Designing a Minibinder Against Plasmodium Tubulin-Specific Chaperone A

The target was tubulin-specific chaperone A from Plasmodium, a member of a family of proteins that assist tubulin folding.

Target sequence: MEYMALELKLLKINHGAVRRLLKELIFYEEEEKELRSKLNTLKDENKGENEIKRAKDILEETVKVVPHINSSLQKSLKKLYETVYEKFPDILEINDKKVGISKKCTEEELKELFKTNYEEFRNEINIINQTLENVFLHIKDATLPSSKKSVISEPVLYQMEECIDI

The site lay on the target's helices, where charged side chains surrounded nonpolar and aromatic ones. The binder was a 63-residue minibinder with two helices.

Starting design: GLSGEERRKDATFRILLEQRREAFAEYVKIRDRPENYSEEELDRANDEFFRLVSTLQAMIDAL

Backbone model:
């Protein structure tokens, strides 16, 4: 694959996983809220035991789904950051949880690397950062993706969570 | 006890709830292995799970 095409494809795949899992998490959290509200309404209206039990059973299944989606979202974030570190060294860097162009890569060098894929690459970075902003706004208790043991084997990359890039 | 109509509704509901559980498990398998599956396969599995979620929600809303 020419012009970083394989690397860009991997980036898009891993970004797509994050984006999809965030949408799913939001959807199922909202479903949980709706089901809890429906259950309360059914109880307040003295609806039959069968209707209440059906609502409770769906709620129980939904409650089981949310933790799994949240766990998978955190794994997908880790994988996305690993892709940035491993496949885009000296091209991309992580600053303040967002993906940016590395200071080591000039705009001319970037255009030469990507050539006809340059605009697609830049658009992907923009969309990734929109996704990351939404993820971190939504997930208060998420394990931070820059954990040393889960992202990189080198000490310098371990410090990305605590330090802004040089 | 349940009436005959309520038994049929409950049986249908239980089948759909199990199908939802199975569809979620299939979706998770595909979602967690993006290198092994196409985007279309992922979308189809997600759409099937979502269809079952919506169907079950509609059942409790209609009652």
């Amino acid at each position: 694959m020419e012009y970083m095409a394989l690397e860009l494809k991997l980036l898009k795949i891993n970004h797509g996983a994050v984006r999809r899992l965030l949408k799913e998490l939001i959807f199922y959290e909202e479903e949980e809220k709706e089901l809890r509200s429906k259950l309360n309404t059914l109880k307040d209206e003295n609806k039959g035991e069968n209707e209440i039990k059906r609502a409770k059973d769906i709620l129980e299944e939904t409650v089981k789904v949310v933790p799994h989606i949240n766990s998978s979202l955190q794994k997908s974030l880790k994988k996305l950051y690993e892709t940035v570190y491993e496949k885009f060294p000296d091209i991309l860097e992580i600053n303040d949880k967002k993906v940016g162009i590395s200071k080591k890569c000039t705009e001319e060098e970037l255009k030469e690397l990507f050539k006809t894929n340059y605009e697609e690459f830049r658009n992907e970075i923009n969309i990734i950062n929109q996704t990351l902003e939404n993820v971190f706004l939504h997930i208060k208790d998420a394990t931070l993706p820059s954990s040393k043991k889960s992202v990189i084997s080198e000490p310098v990359l371990y410090q990305m969570e605590e330090c802004i890039d040089i | 006890g349940l009436s005959g109509e309520e038994r049929r509704k409950d049986a249908t509901f239980r089948i759909l709830l199990e199908q939802r559980r199975e569809a979620f498990a299939e979706y998770v398998k595909i979602r967690d292995r993006p290198e092994n599956y196409s985007e279309e396969e992922l979308d189809r599995a997600n759409d099937e799970f979502f269809r079952l979620v919506s169907t079950l929600q509609a059942m409790i809303d209609a009652l």

All structures were computer models, and every effect on binding was predicted from them rather than measured. Each variant was made from the running best, initially the starting design, and compared with it.

The first edit was I60A. In the binder's second helix, Ile60 packed against the target's Arg54, Ala55 and Ile58. The edit was predicted to render the binder neither more nor less potent, and it was not kept. Alanine only grazed the target's Arg54 and Ile58, and some contacts shifted elsewhere. The packing supplied by isoleucine was apparently dispensable.

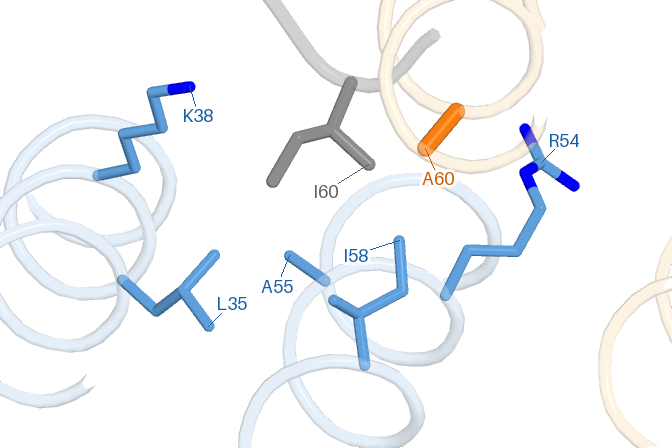
I60A near the target's Arg54, Ala55 and Ile58, with the old side chain gray, the new one orange and target residues blue. The close-ups each come from a single predicted structure, whose polar contacts are dashed; a bond that most other predictions lack is treated as absent in the text.

The edit F13N replaced a phenylalanine in the binder's first helix that rested on the target's Arg54 and Ile58. Predicted binding got worse. The variant could not be placed on the target with confidence, so its contacts were unknown. A small polar amide was probably a poor substitute for a ring that could cover both isoleucine and the hydrocarbon stem of arginine.

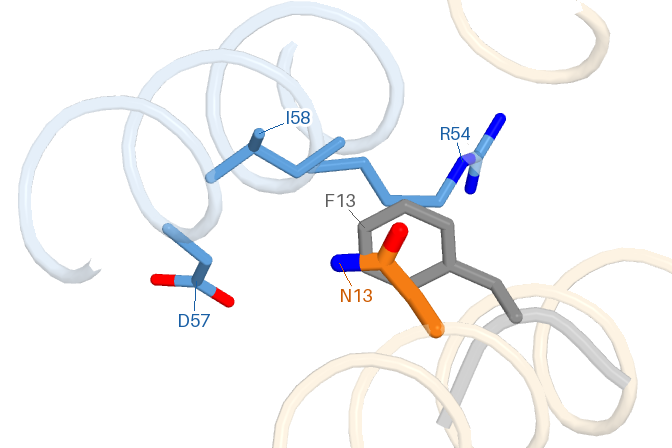
F13N beside the target's Arg54, Asp57 and Ile58.

Nearer the start of that helix, E6I removed a glutamate that formed a salt bridge with the target's Arg54. With this edit, the binder's predicted hold loosened. Ile6 made only glancing contact with the target's Asn50 and Arg54, suggesting that a nonpolar side chain offered little in return for the lost charge pair.

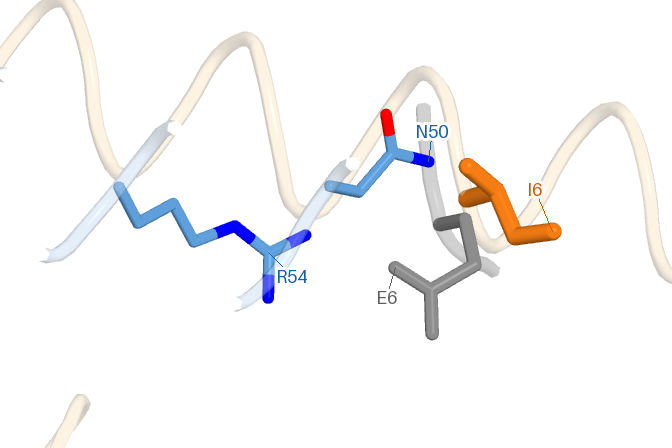
E6I beside the target's Asn50 and Arg54.

The edit F24L changed a first-helix residue that packed against the target's Val65 and Ile69. Against the running best, the predicted advantage went to the variant, which took its place. Leu24 still met the target's Val65 but no longer Ile69, and the binder's Leu17 lost its contact with the target's Asp57. These losses did not explain the gain, although leucine may have fitted more easily than a rigid ring.

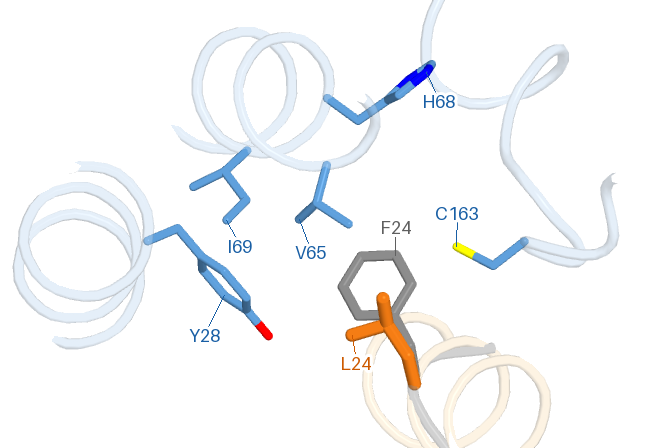
F24L among the target's Tyr28, Val65, His68 and Ile69.

Next door, A25S altered a binder alanine that had no consistent contact with the target. The sequence containing it was predicted to bind about as tightly as before, and was set aside. Serine found no steady partner either, which probably explained the tie, though the binder's distant Leu56 now touched the target's Ile58.

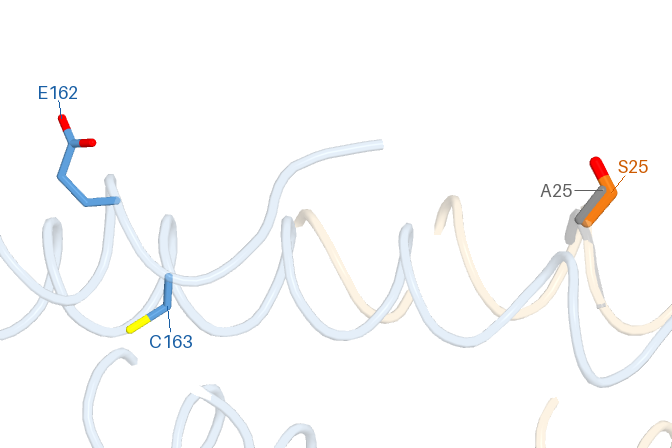
A25S with the target's Glu162 and Cys163.

In the binder's second helix, F50V removed a ring that lay against the target's Phe27. The edit left predicted potency about the same and was not adopted. Val50 made no lasting contact with the target, so this aromatic pairing seemed to contribute little at that stage.

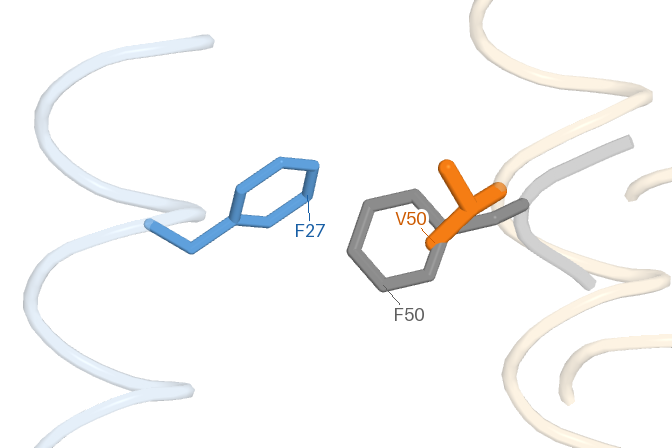
F50V beside the target's Phe27.

The edit D10F replaced a first-helix aspartate that only brushed the target's Arg54. Here, predicted binding got far worse. No reliable bound arrangement emerged, leaving the cause uncertain. The ring may have crowded the interface, and the edit also removed a negative charge near the target's arginine. A light contact evidently did not mean that a position would accept any residue.

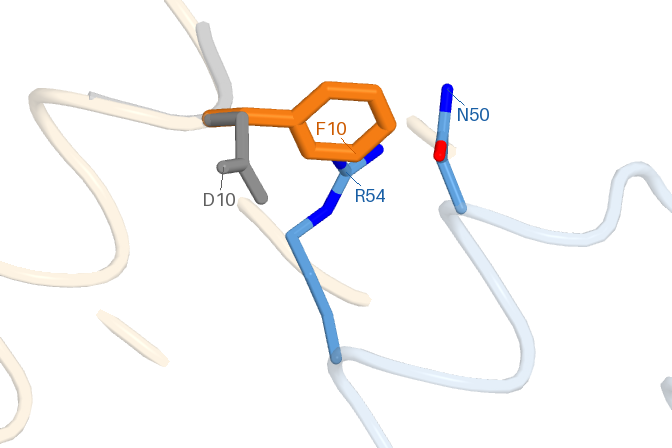
D10F, with the variant overlaid on the earlier design's pose, near the target's Asn50 and Arg54.

The edit R20N shortened and neutralized the binder's Arg20, which reached from the first helix to form a salt bridge with the target's Glu31. The predicted hold loosened greatly, and the model gave no trustworthy placement for the variant. Asparagine has neither the length nor the charge of arginine, and either or both may have been needed here.

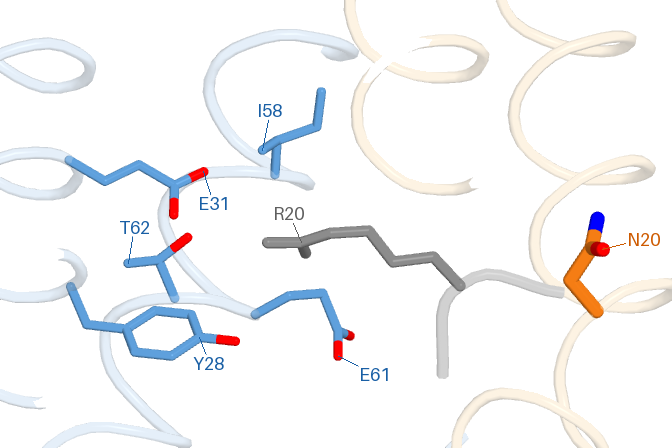
R20N, with the variant overlaid on the earlier design's pose, near the target's Glu31, Ile58 and Thr62.

The edit I60V returned to the binder's Ile60, which in the running best lay against the target's Ala55 and Ile58. The predicted comparison was a tie, so isoleucine stayed. Valine packed against the target's Lys38 and Ala55. Together with the alanine variant, this suggested that smaller nonpolar residues served about equally well.

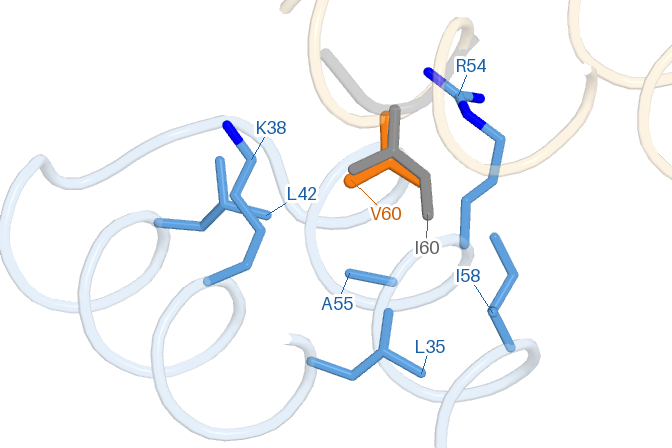
I60V among the target's Lys38, Ala55 and Ile58.

The edit N46Q added one methylene group to the binder's Asn46, a second-helix residue in marginal contact with the target's Arg20. The resulting sequence was predicted to bind far more tightly and became the running best, carrying F24L with it. Gln46 formed a hydrogen bond to the target's Arg20. Elsewhere, the binder's Phe50, Val53 and Leu56 gained packing against the target's Glu24, Phe27 and Ile58, respectively. The extra length probably brought the amide within bonding distance and helped the whole helix settle onto the target.

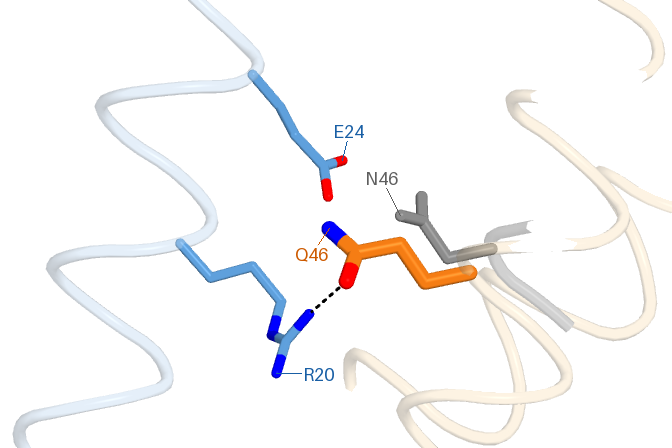
N46Q beside the target's Arg20 and Glu24.

The edit R31E reversed a charge near the end of the binder's first helix, where Arg31 packed against the target's Leu21 and formed a salt bridge with its Glu24. The edit was predicted to render the binder less potent. The new glutamate packed against the target's Ala17 and Leu21 and paired with its Arg20, but several hydrogen bonds disappeared, including the one from the binder's Gln46 to that same arginine. The new salt bridge may have competed with Gln46, while also bringing a negative charge close to the target's Glu24.

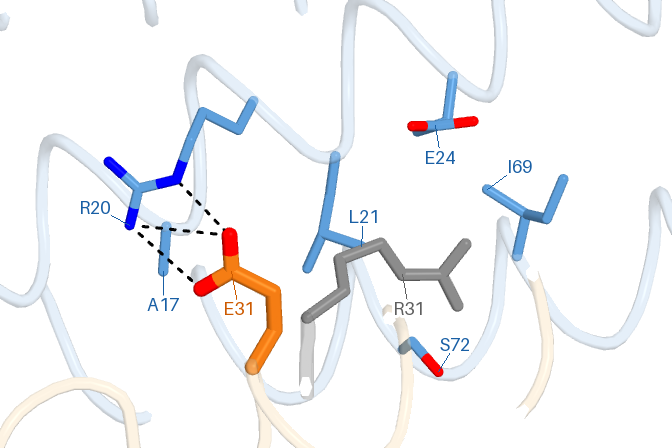
R31E among the target's Ala17, Arg20, Leu21 and Glu24.

The edit D10E lengthened the binder's Asp10, which by then formed a salt bridge with the target's Arg54. Predicted binding stayed about where it was, and aspartate was retained. Glutamate made the same salt bridge. Set beside the phenylalanine variant, this suggested that an acidic side chain of either length suited the position.

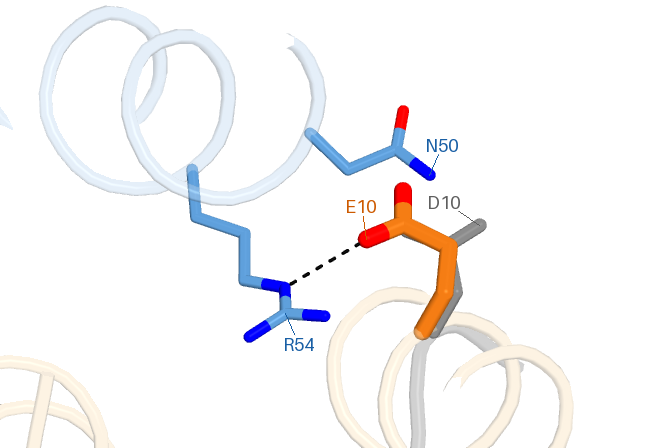
D10E beside the target's Asn50 and Arg54.

At the start of the binder's first helix, L2Y replaced a leucine that scarcely reached the target's Asn50. The predicted hold was essentially unchanged, and the edit was dropped. Tyrosine did pack against the target's Asn50, but a contact with a polar residue at the rim presumably buried too little nonpolar surface to matter.

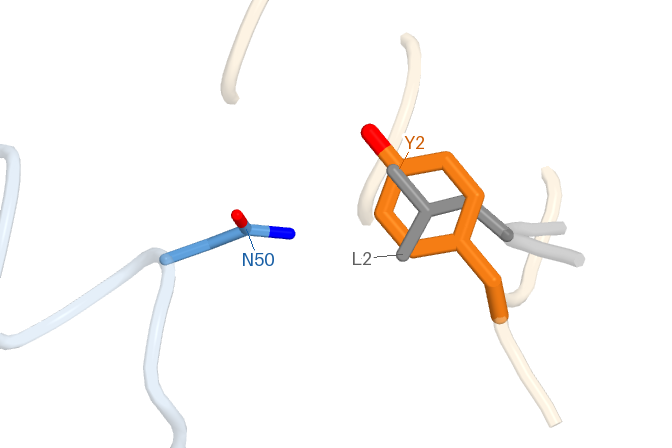
L2Y beside the target's Asn50.

The edit I60M put a longer, unbranched side chain in place of the binder's Ile60, then packed against the target's Lys38, Arg54, Ala55 and Ile58. The predicted advantage went to the running best. Met60 kept those contacts and added a backbone hydrogen bond with the target's Lys38, which also gained a salt bridge to the binder's Asp61. However, the binder's Leu63 lost its contacts with the target's Lys38 and Leu42, and its Phe50 left the target's Glu24. Since shorter residues had been tolerated, the added length may have nudged the helix out of place.

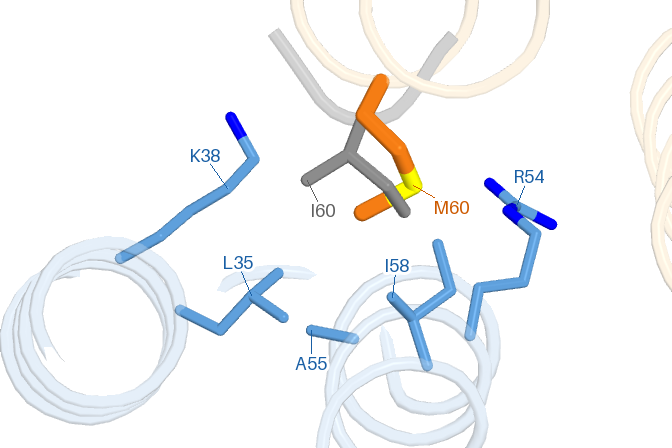
I60M among the target's Lys38, Arg54, Ala55 and Ile58.

The edit F49H exchanged one ring for another in the binder's second helix, where Phe49 packed against the target's Tyr28. The sequence containing it was predicted to bind more tightly and became the running best. His49 formed a hydrogen bond with the target's Tyr28, and the binder's Phe13, Leu17 and Arg20 gained packing around the target's Asp57 and Ile58. The binder's Tyr27 and Asp32 lost their hydrogen bonds to the target's Glu24 and Ser72. A ring able to pair with the tyrosine hydroxyl, along with closer seating of the first helix, probably outweighed those losses.

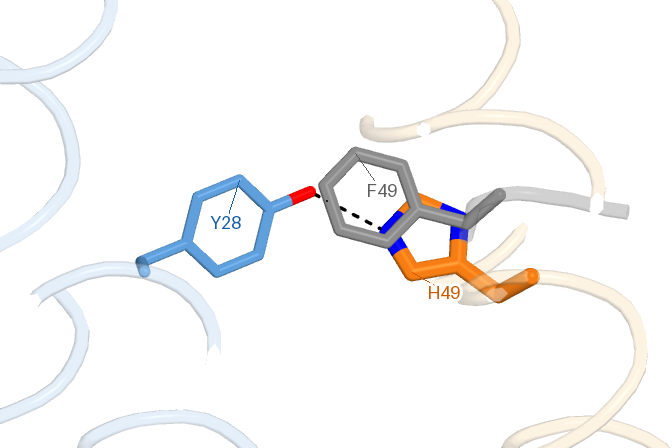
F49H, with the old binder overlaid on the new pose, beside the target's Tyr28.

The edit R14L removed a first-helix arginine that formed a salt bridge with the target's Asp57 but also lay near its like-charged Lys53. The variant was predicted to be neither more nor less potent, and was not kept. Leucine had no regular contact with the target. Losing an attraction and a repulsion together may have left the balance unchanged.

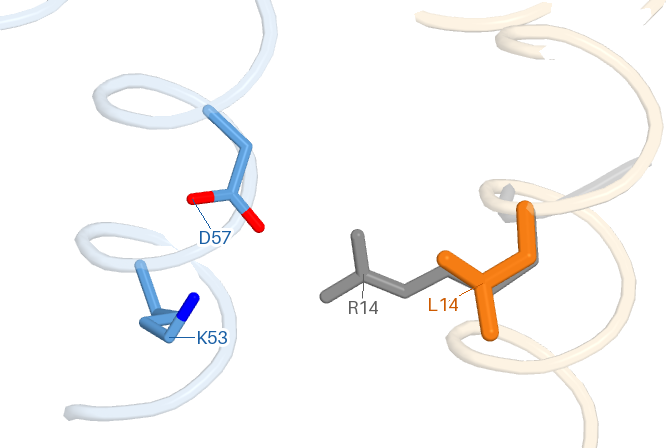
R14L beside the target's Lys53 and Asp57.

The best design overall combined F24L, N46Q and F49H. It was predicted to bind far better than the starting design, and its interface was modelled with confidence.

Final design: GLSGEERRKDATFRILLEQRREALAEYVKIRDRPENYSEEELDRAQDEHFRLVSTLQAMIDAL

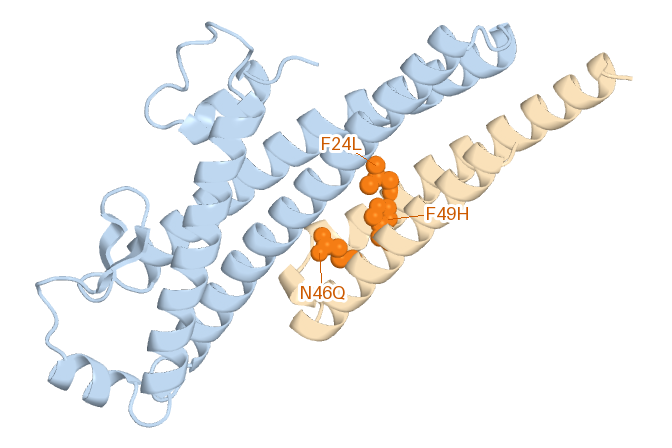
The final complex, with the target pale blue, the binder pale orange and the side chains that differ from the start as orange spheres.

For this target, the predictions favored nonpolar packing supported by well-placed polar groups. On the binder's first helix, they favored acidic residues at positions 6 and 10 near the target's Arg54, phenylalanine at 13 over its Arg54 and Ile58, and leucine at 24 against its Val65. They also favored long, positive side chains at binder positions 20 and 31, where the final arginines met the target's Ile58 and Thr62, and its Glu24 and Ser72, respectively. On the second helix, they favored hydrogen-bonding partners of the right reach: glutamine at 46 for the target's Arg20 and histidine at 49 for its Tyr28.

Binder positions 2, 14, 25 and 50 tolerated the substitutions tried, and position 60 accepted nonpolar residues no longer than isoleucine. The predictions argued most strongly against a bulky ring at 10 or a short neutral residue at 20, and also against isoleucine at 6, asparagine at 13, charge reversal at 31 and methionine at 60.